# Fitting a minibinder to Endonuclease VII

A lysine reaches out from a helix of Endonuclease VII, from an unclassified Emalynvirus, and meets the backbone of a 65-residue minibinder. Around it lie the loops and helical residues that make up our site. All structures and binding effects here are inferred by computation, not observed in experiments.

The target, possibly one domain of the protein: MSGFKSKNCTVCSASFDPITPRRKICFNCAPTKRAYMMWRRYGITYPQLLDLREKQEDRCAISVCRRPLPEHGDGTRGVAVDHCHETGRVRGLLCISCNSRLSGVEDEAWHQAALEYLKGR

The starting binder: LKYIIYLTLEGNPEYIFAAEADTLNEAKRIARKIDMRDGVDFAFIFFDGKQVAVSEDGIAYEVEN

Computed backbone of the complex, before any changes:
């Protein structure tokens, strides 16, 4: 039994019993602390994350990778949420390795310098 | 009577006993540390069979009457 008044989820509008007074979305939209933090950071709800996992067949979104995304827990651990830095739009889910590699590709100066270095090996 | 602190693990609503404390302030300090552990969703504080506080993300909230 919650000692706090019912609220309406700011995402799905469902009435829910909050566990803490500052919580803004229901436990269907964020069933765990980690899911809630993903929503706060990236704006992605848990159902949206599951939809992405399904669309990507539970694999990394990078086409030459397609490594299986970890399934333990609520399915958020060991998974990187990739987003456009300019718009904030979530592009997909990546394995940790590809998330790191993508940051190098997105840094144009670093990426070109690395290509040049490899030509001289 | 003592304050009893329970925790819930990520995605599981079952209460798990975690600690006891003699005062609410002590219980709140302990609960805040517990809820910050990896894999812990919440820490709840009970006194005399009733929930009196809950902690999430390092912030403890007392239940309103």
């Amino acid at each position: 039994m919650s000692g706090f008044k019912s609220k309406n989820c700011t995402v799905c509008s469902a009435s829910f019993d909050p566990i803490t007074p500052r919580r803004k979305i229901c436990f269907n939209c964020a069933p765990t602390k980690r899911a809630y933090m993903m929503w706060r950071r990236y704006g992605i709800t848990y159902p949206q994350l599951l939809d992405l996992r399904e669309k990507q067949e539970d694999r990394c979104a990078i086409s030459v990778c397609r490594r299986p995304l970890p399934e333990h827990g609520d399915g958020t651990r060991g998974v990187a949420v990739d987003h456009c830095h300019e718009t904030g739009r979530v592009r997909g889910l990546l394995c940790i390795s590809c998330n790191s590699r993508l940051s190098g590709v997105e840094d144009e100066a670093w990426h070109q310098a690395a290509l040049e270095y490899l030509k001289g090996r | 009577l003592k304050y009893i602190i329970y925790l819930t693990l990520e995605g599981n609503p079952e209460y798990i006993f975690a600690a006891e404390a003699d005062t609410l302030n002590e219980a709140k300090r302990i609960a805040r540390k517990i809820d910050m552990r990896d894999g812990v969703d919440f820490a709840f504080i009970f006194f005399d069979g009733k929930q009196v506080a809950v902690s999430e993300d390092g912030i403890a909230y007392e239940v309103e009457n």

That lysine is the target's Lys33. Each variant mutates the binder and is compared with the baseline, the best design up to that point.

## The strands and their neighboring loops

What does E56K/Y61N/E62Q do? Binder Glu56 hydrogen-bonds to and packs against target Thr20, Tyr61 lies on target Thr20, Pro21 and Arg22, and Glu62 grazes target Phe4.

Result: The variant scores far below the baseline and has no reliable pose. Losing an aromatic ring and reversing a charge near target arginines could both contribute.

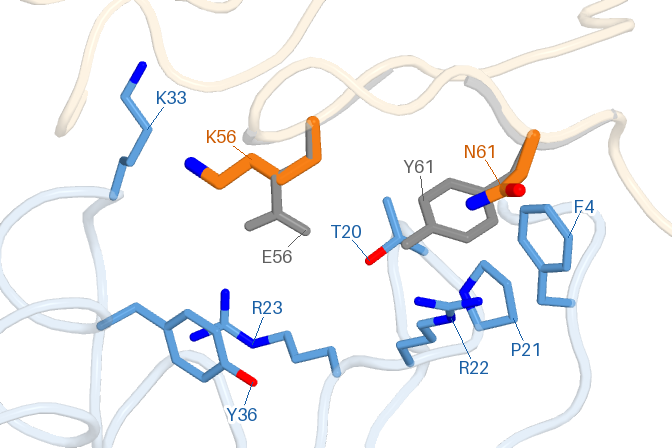
Y61N and E56K laid onto the earlier pose near target Thr20, Pro21 and Arg22, with old side chains gray, new ones orange and target residues blue. The close-ups each come from a single predicted structure, whose polar contacts are dashed; the discussion ignores those that don't recur across predictions.

How does E10R/Y61Q/V63G fare? Binder Glu10 packs on target Thr32 and forms a salt bridge with Arg77, close to the like-charged Asp74. Binder Tyr61 covers the target's Pro21 stretch, and Val63 touches target Gly3 and Phe4.

Result: It is predicted to bind far more weakly, with no dependable placement. Charge reversal and lost packing are plausible, inseparable causes.

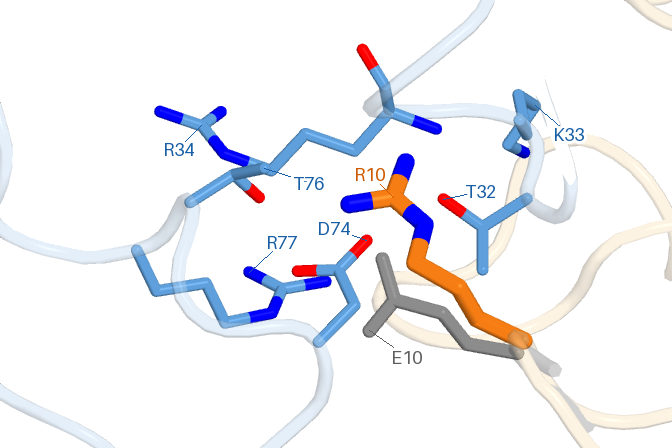
E10R laid onto the earlier pose near target Thr32, Asp74 and Arg77.

What about M36L/E56D? Binder Met36 only brushes target Lys33, while Glu56 holds target Thr20.

Result: The pair is computed to be unfavorable. The pose becomes uncertain, leaving no contacts to interpret.

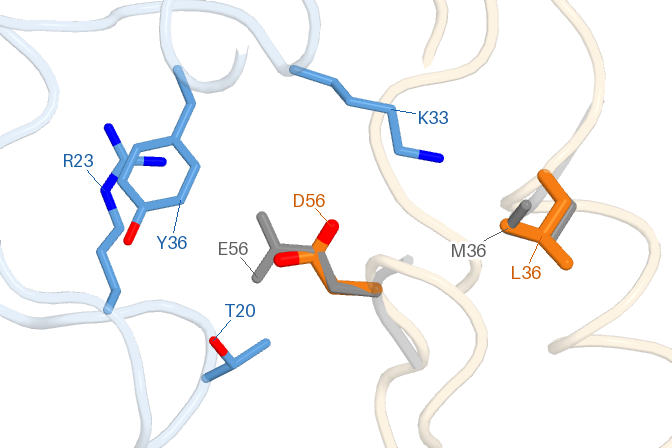
E56D and M36L with target Thr20, Arg23 and Lys33.

What follows from L1M/D41E? Binder Leu1 has no steady target contact. Binder Asp41 packs on target Thr32 and hydrogen-bonds to the Lys33 backbone.

Result: This variant scores below the baseline, without a trustworthy pose. A longer acid may overshoot that backbone, though L1M cannot be excluded.

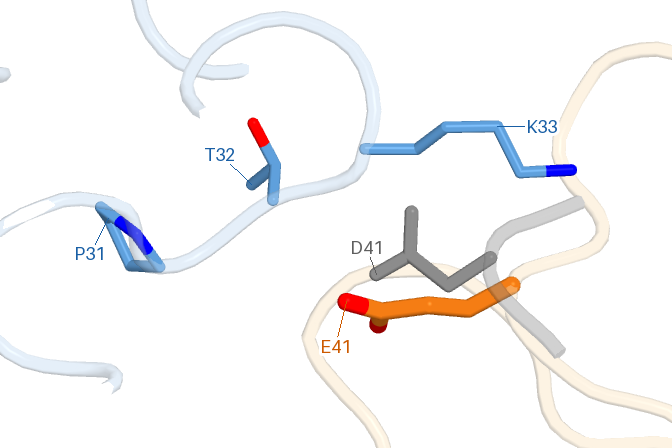
D41E beside target Pro31, Thr32 and Lys33.

What does E56D do alone? It shortens the binder acid that meets target Thr20.

Result: The mutation is predicted to destabilize the complex, and the pose is again uncertain. In this background the extra reach may matter, and M36L is not needed to explain the earlier loss.

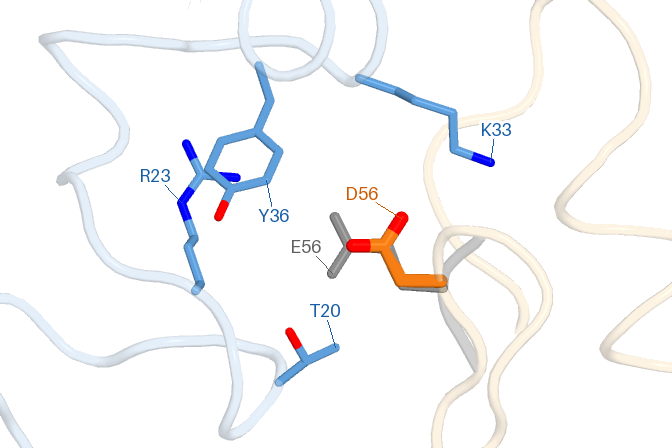
E56D near target Thr20 and Arg23.

## The target helix and the flanking loops

How does D57F compare? Binder Asp57, in a loop, forms a salt bridge with Arg40 on the target helix.

Result: The variant is predicted to bind far more tightly and becomes the baseline. Phe57 packs against target Lys33, Tyr36 and Met37. A lysine's hydrocarbon stem, a ring and a methionine offer a nonpolar surface, and covering it is probably worth more than an exposed salt bridge.

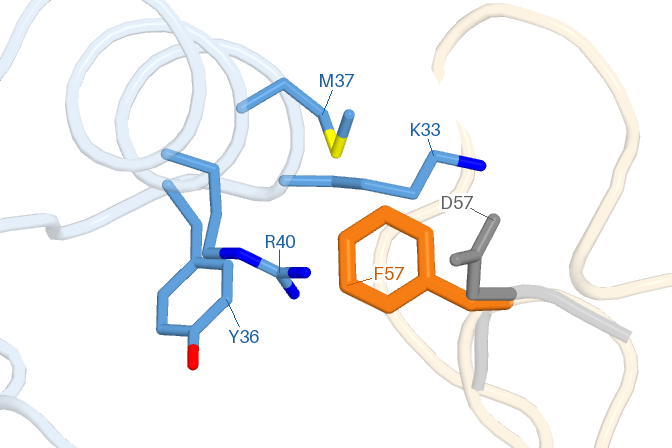
D57F with target Lys33, Tyr36, Met37 and Arg40.

What happens with E10I/F42M/F57A? Binder Glu10 pairs with target Arg77, Phe42 rests on target Ile19, Thr20 and Phe27, and Phe57 covers the helix.

Result: Together they are computed to be strongly unfavorable, and no convincing pose emerges. Two rings and an acid disappear at once, so none can be singled out.

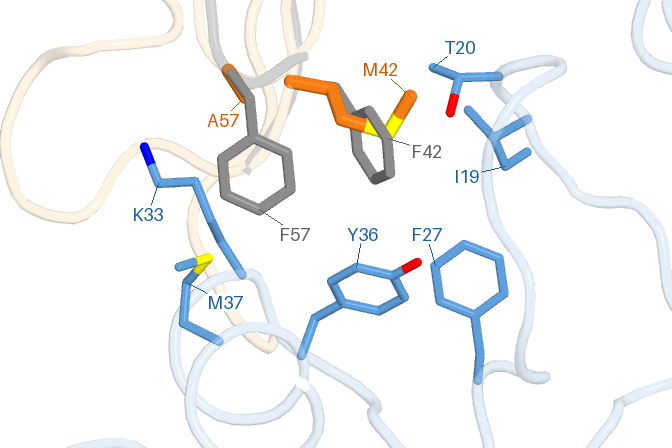
F42M and F57A laid onto the earlier pose near target Ile19, Phe27, Tyr36 and Met37.

And Y15K/G39H/E64D? All three sit in binder loops. Tyr15 makes no lasting target contact, Gly39 skims target Arg77, and Glu64 skims target Gly3.

Result: The variant scores above the baseline, and all three mutations carry forward. His39 packs on target Arg77, while Lys15 and Asp64 have no steady contacts. A ring against arginine's flat end is a plausible benefit, but it is not tested alone.

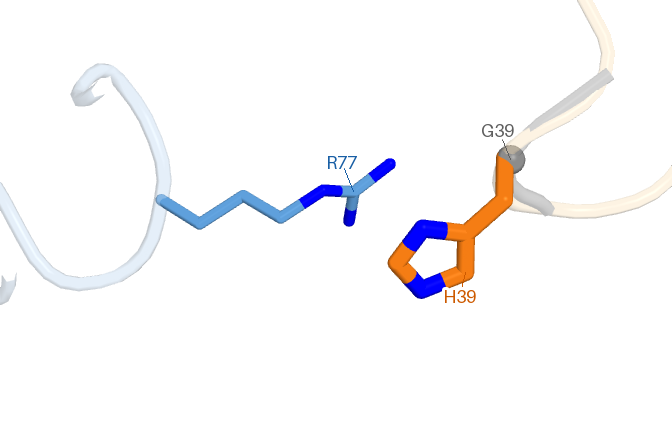
G39H beside target Arg77.

What does E56D do in this background? Binder Glu56 now has a salt bridge with target Arg23 as well as its Thr20 contacts.

Result: The variant scores about level with the baseline, which stays. Asp56 keeps the Thr20 hydrogen bond and packing but loses Arg23. Perhaps a binder anchored better elsewhere tolerates the shorter acid.

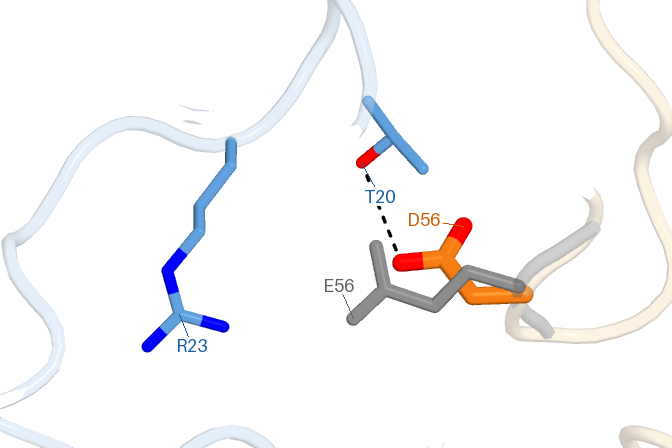
E56D with target Thr20 and Arg23.

How does E10L fare? Binder Glu10 touches target Thr32 and lies between the attraction of Arg77 and the repulsion of Asp74.

Result: Weaker binding is predicted. Leu10 packs on target Gly73 instead. The repulsion is gone, but a nonpolar side chain may be a poor fit for this charged neighborhood.

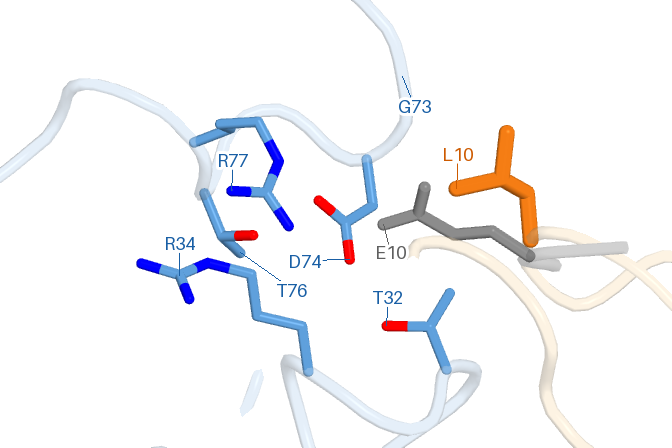
E10L near target Thr32, Gly73, Asp74 and Arg77.

What about F57E? Binder Phe57 lies across target Lys33, Tyr36 and Met37.

Result: This is computed to be unfavorable. Glu57 forms a salt bridge with target Arg40, as the original aspartate did, which apparently cannot repay the lost packing.

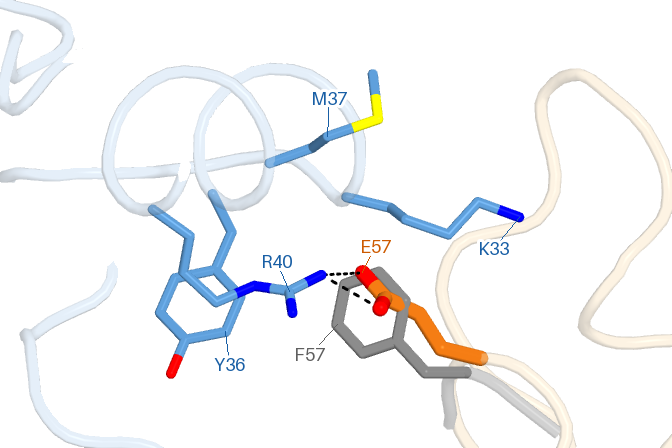
F57E with target Lys33, Tyr36, Met37 and Arg40.

What comes of D38E/F57Q/Y61W? Binder Asp38 pairs with target Arg77, Phe57 sits on the helix, and Tyr61 now spans target Phe4, Thr20, Pro21 and Arg22.

Result: The trio is predicted to destabilize the complex greatly, leaving the pose unresolved. Losing Phe57 probably contributes, but the longer acid and larger ring cannot be judged separately.

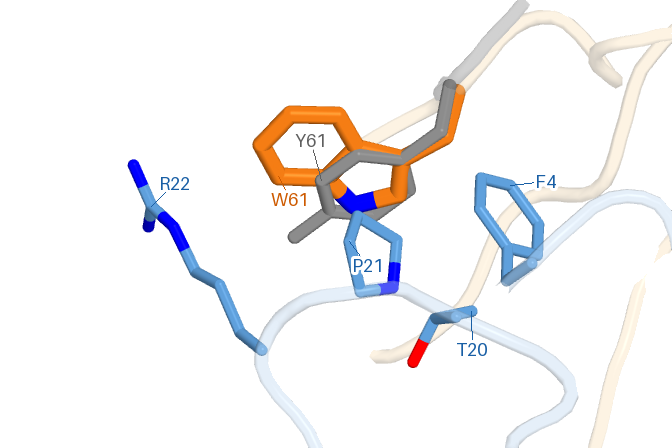
Y61W near target Phe4, Thr20, Pro21 and Arg22.

## Around the target's Thr32 and Lys33

What does D35Y/M36F do on the binder's helix? Asp35 hydrogen-bonds through its backbone to target Lys33, which Met36 touches lightly.

Result: The variant falls far below the baseline in score. Tyr35 keeps the bond and adds packing on Lys33, while Phe36 remains marginal. However, binder Phe57 leaves target Lys33 and Met37 for Arg22 and Arg23, and binder Phe42 loses target Thr20. The added bulk seems to displace useful contacts.

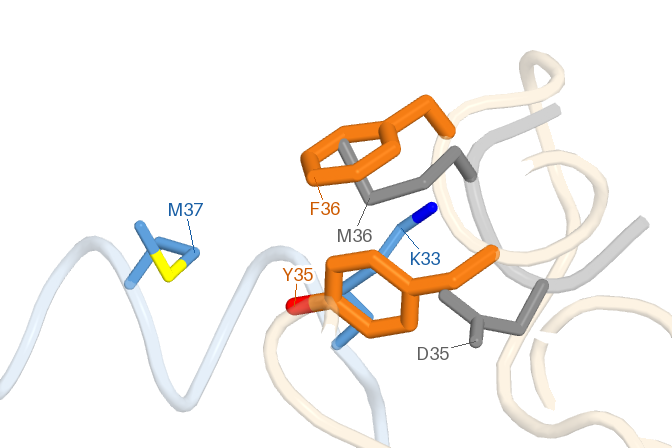
D35Y and M36F near target Lys33 and Met37.

How does E10D/E56D compare? Binder Glu10 lies by target Thr32, Asp74 and Arg77, and Glu56 contacts target Thr20 and Arg23.

Result: The pair is predicted to stabilize the complex and becomes the baseline. Asp56 keeps Thr20. Asp10 only grazes Thr32, losing both the salt bridge and the nearby like charge, and binder Asp41 stops packing on Thr32. Since E56D alone was neutral on the same baseline, E10D probably matters, alone or in combination. It may ease repulsion while staying polar, though the contacts do not clearly explain the gain.

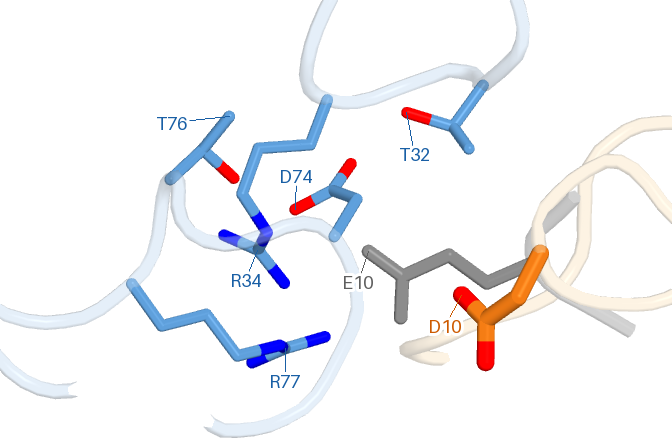
E10D near target Thr32, Asp74 and Arg77.

What is the effect of D41L? The side chain of binder Asp41 hydrogen-bonds to the backbone of target Lys33.

Result: Far weaker binding is predicted, despite new contacts. Leu41 packs on target Thr32 and Lys33 and bonds to Lys33 through its own backbone, while binder Asp10 and Asp35 also gain contacts with that lysine. But binder Arg37 loses its backbone bond to Lys33, and Asp56 loses target Thr20. Leucine cannot replace aspartate's side-chain hydrogen bond, and the interface appears to shift.

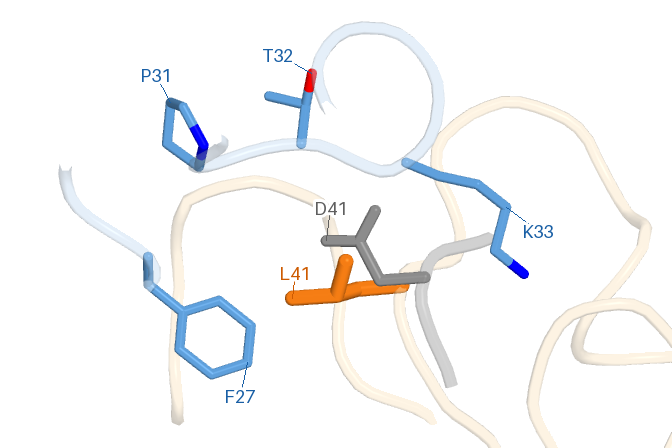
D41L beside target Phe27, Pro31, Thr32 and Lys33.

How does F57E behave on this baseline? Binder Phe57 still packs on target Lys33, Tyr36 and Met37.

Result: It scores below the baseline again. Glu57 pairs with target Arg40, and binder Asp56 loses its hold on target Thr20, suggesting that the ring also helps position its neighbor.

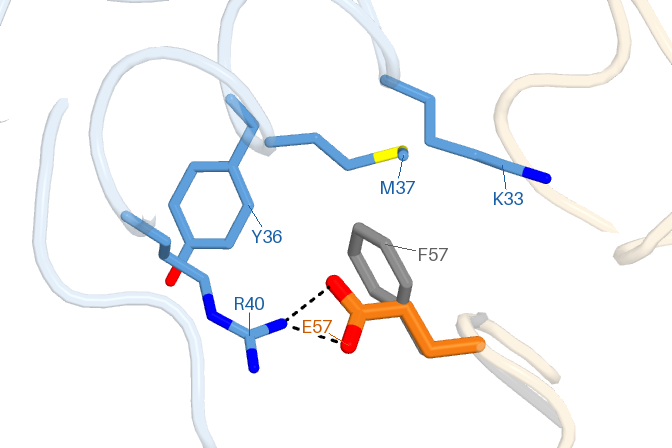
F57E near target Lys33, Tyr36, Met37 and Arg40.

## What the predictions favor

The best design carries E10D/Y15K/G39H/E56D/D57F/E64D. It scores far above the start, with a confidently predicted interface.

Its sequence: LKYIIYLTLDGNPEKIFAAEADTLNEAKRIARKIDMRDHVDFAFIFFDGKQVAVSDFGIAYEVDN

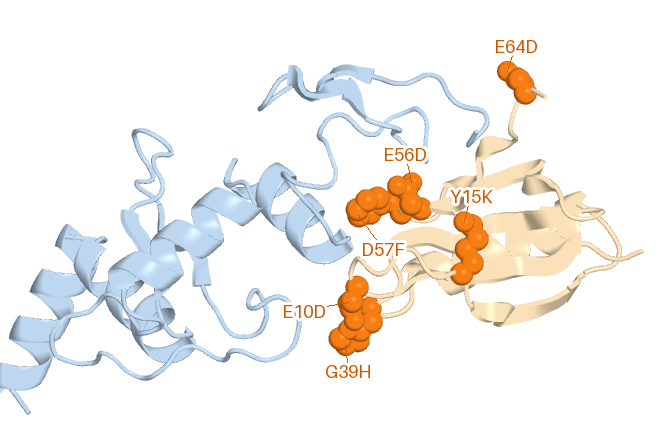
The final complex, with the target pale blue, the binder pale orange and side chains that differ from the start as orange spheres.

The predictions favor an aromatic ring at binder position 57, covering target Lys33, Tyr36 and Met37, over an acid paired with Arg40. They also favor Asp41 bonding to the Lys33 backbone, in a design where the backbones of binder Asp35, Arg37 and Val40 bond to the same lysine.

Binder Phe42, Phe44, Val54, Tyr61 and Val63 provide nonpolar packing across the target's Phe4 and Ile19 loops, although none is tested alone. An acid at binder position 56 holds target Thr20, with the preferred length depending on context. Binder Asp38 and His39 engage target Arg77, and a short acid appears to suit position 10 nearby.

The predictions discourage leucine at binder positions 10 and 41, paired bulky rings at 35 and 36, and any added contact that pulls the binder away from target Thr20 or the helical patch.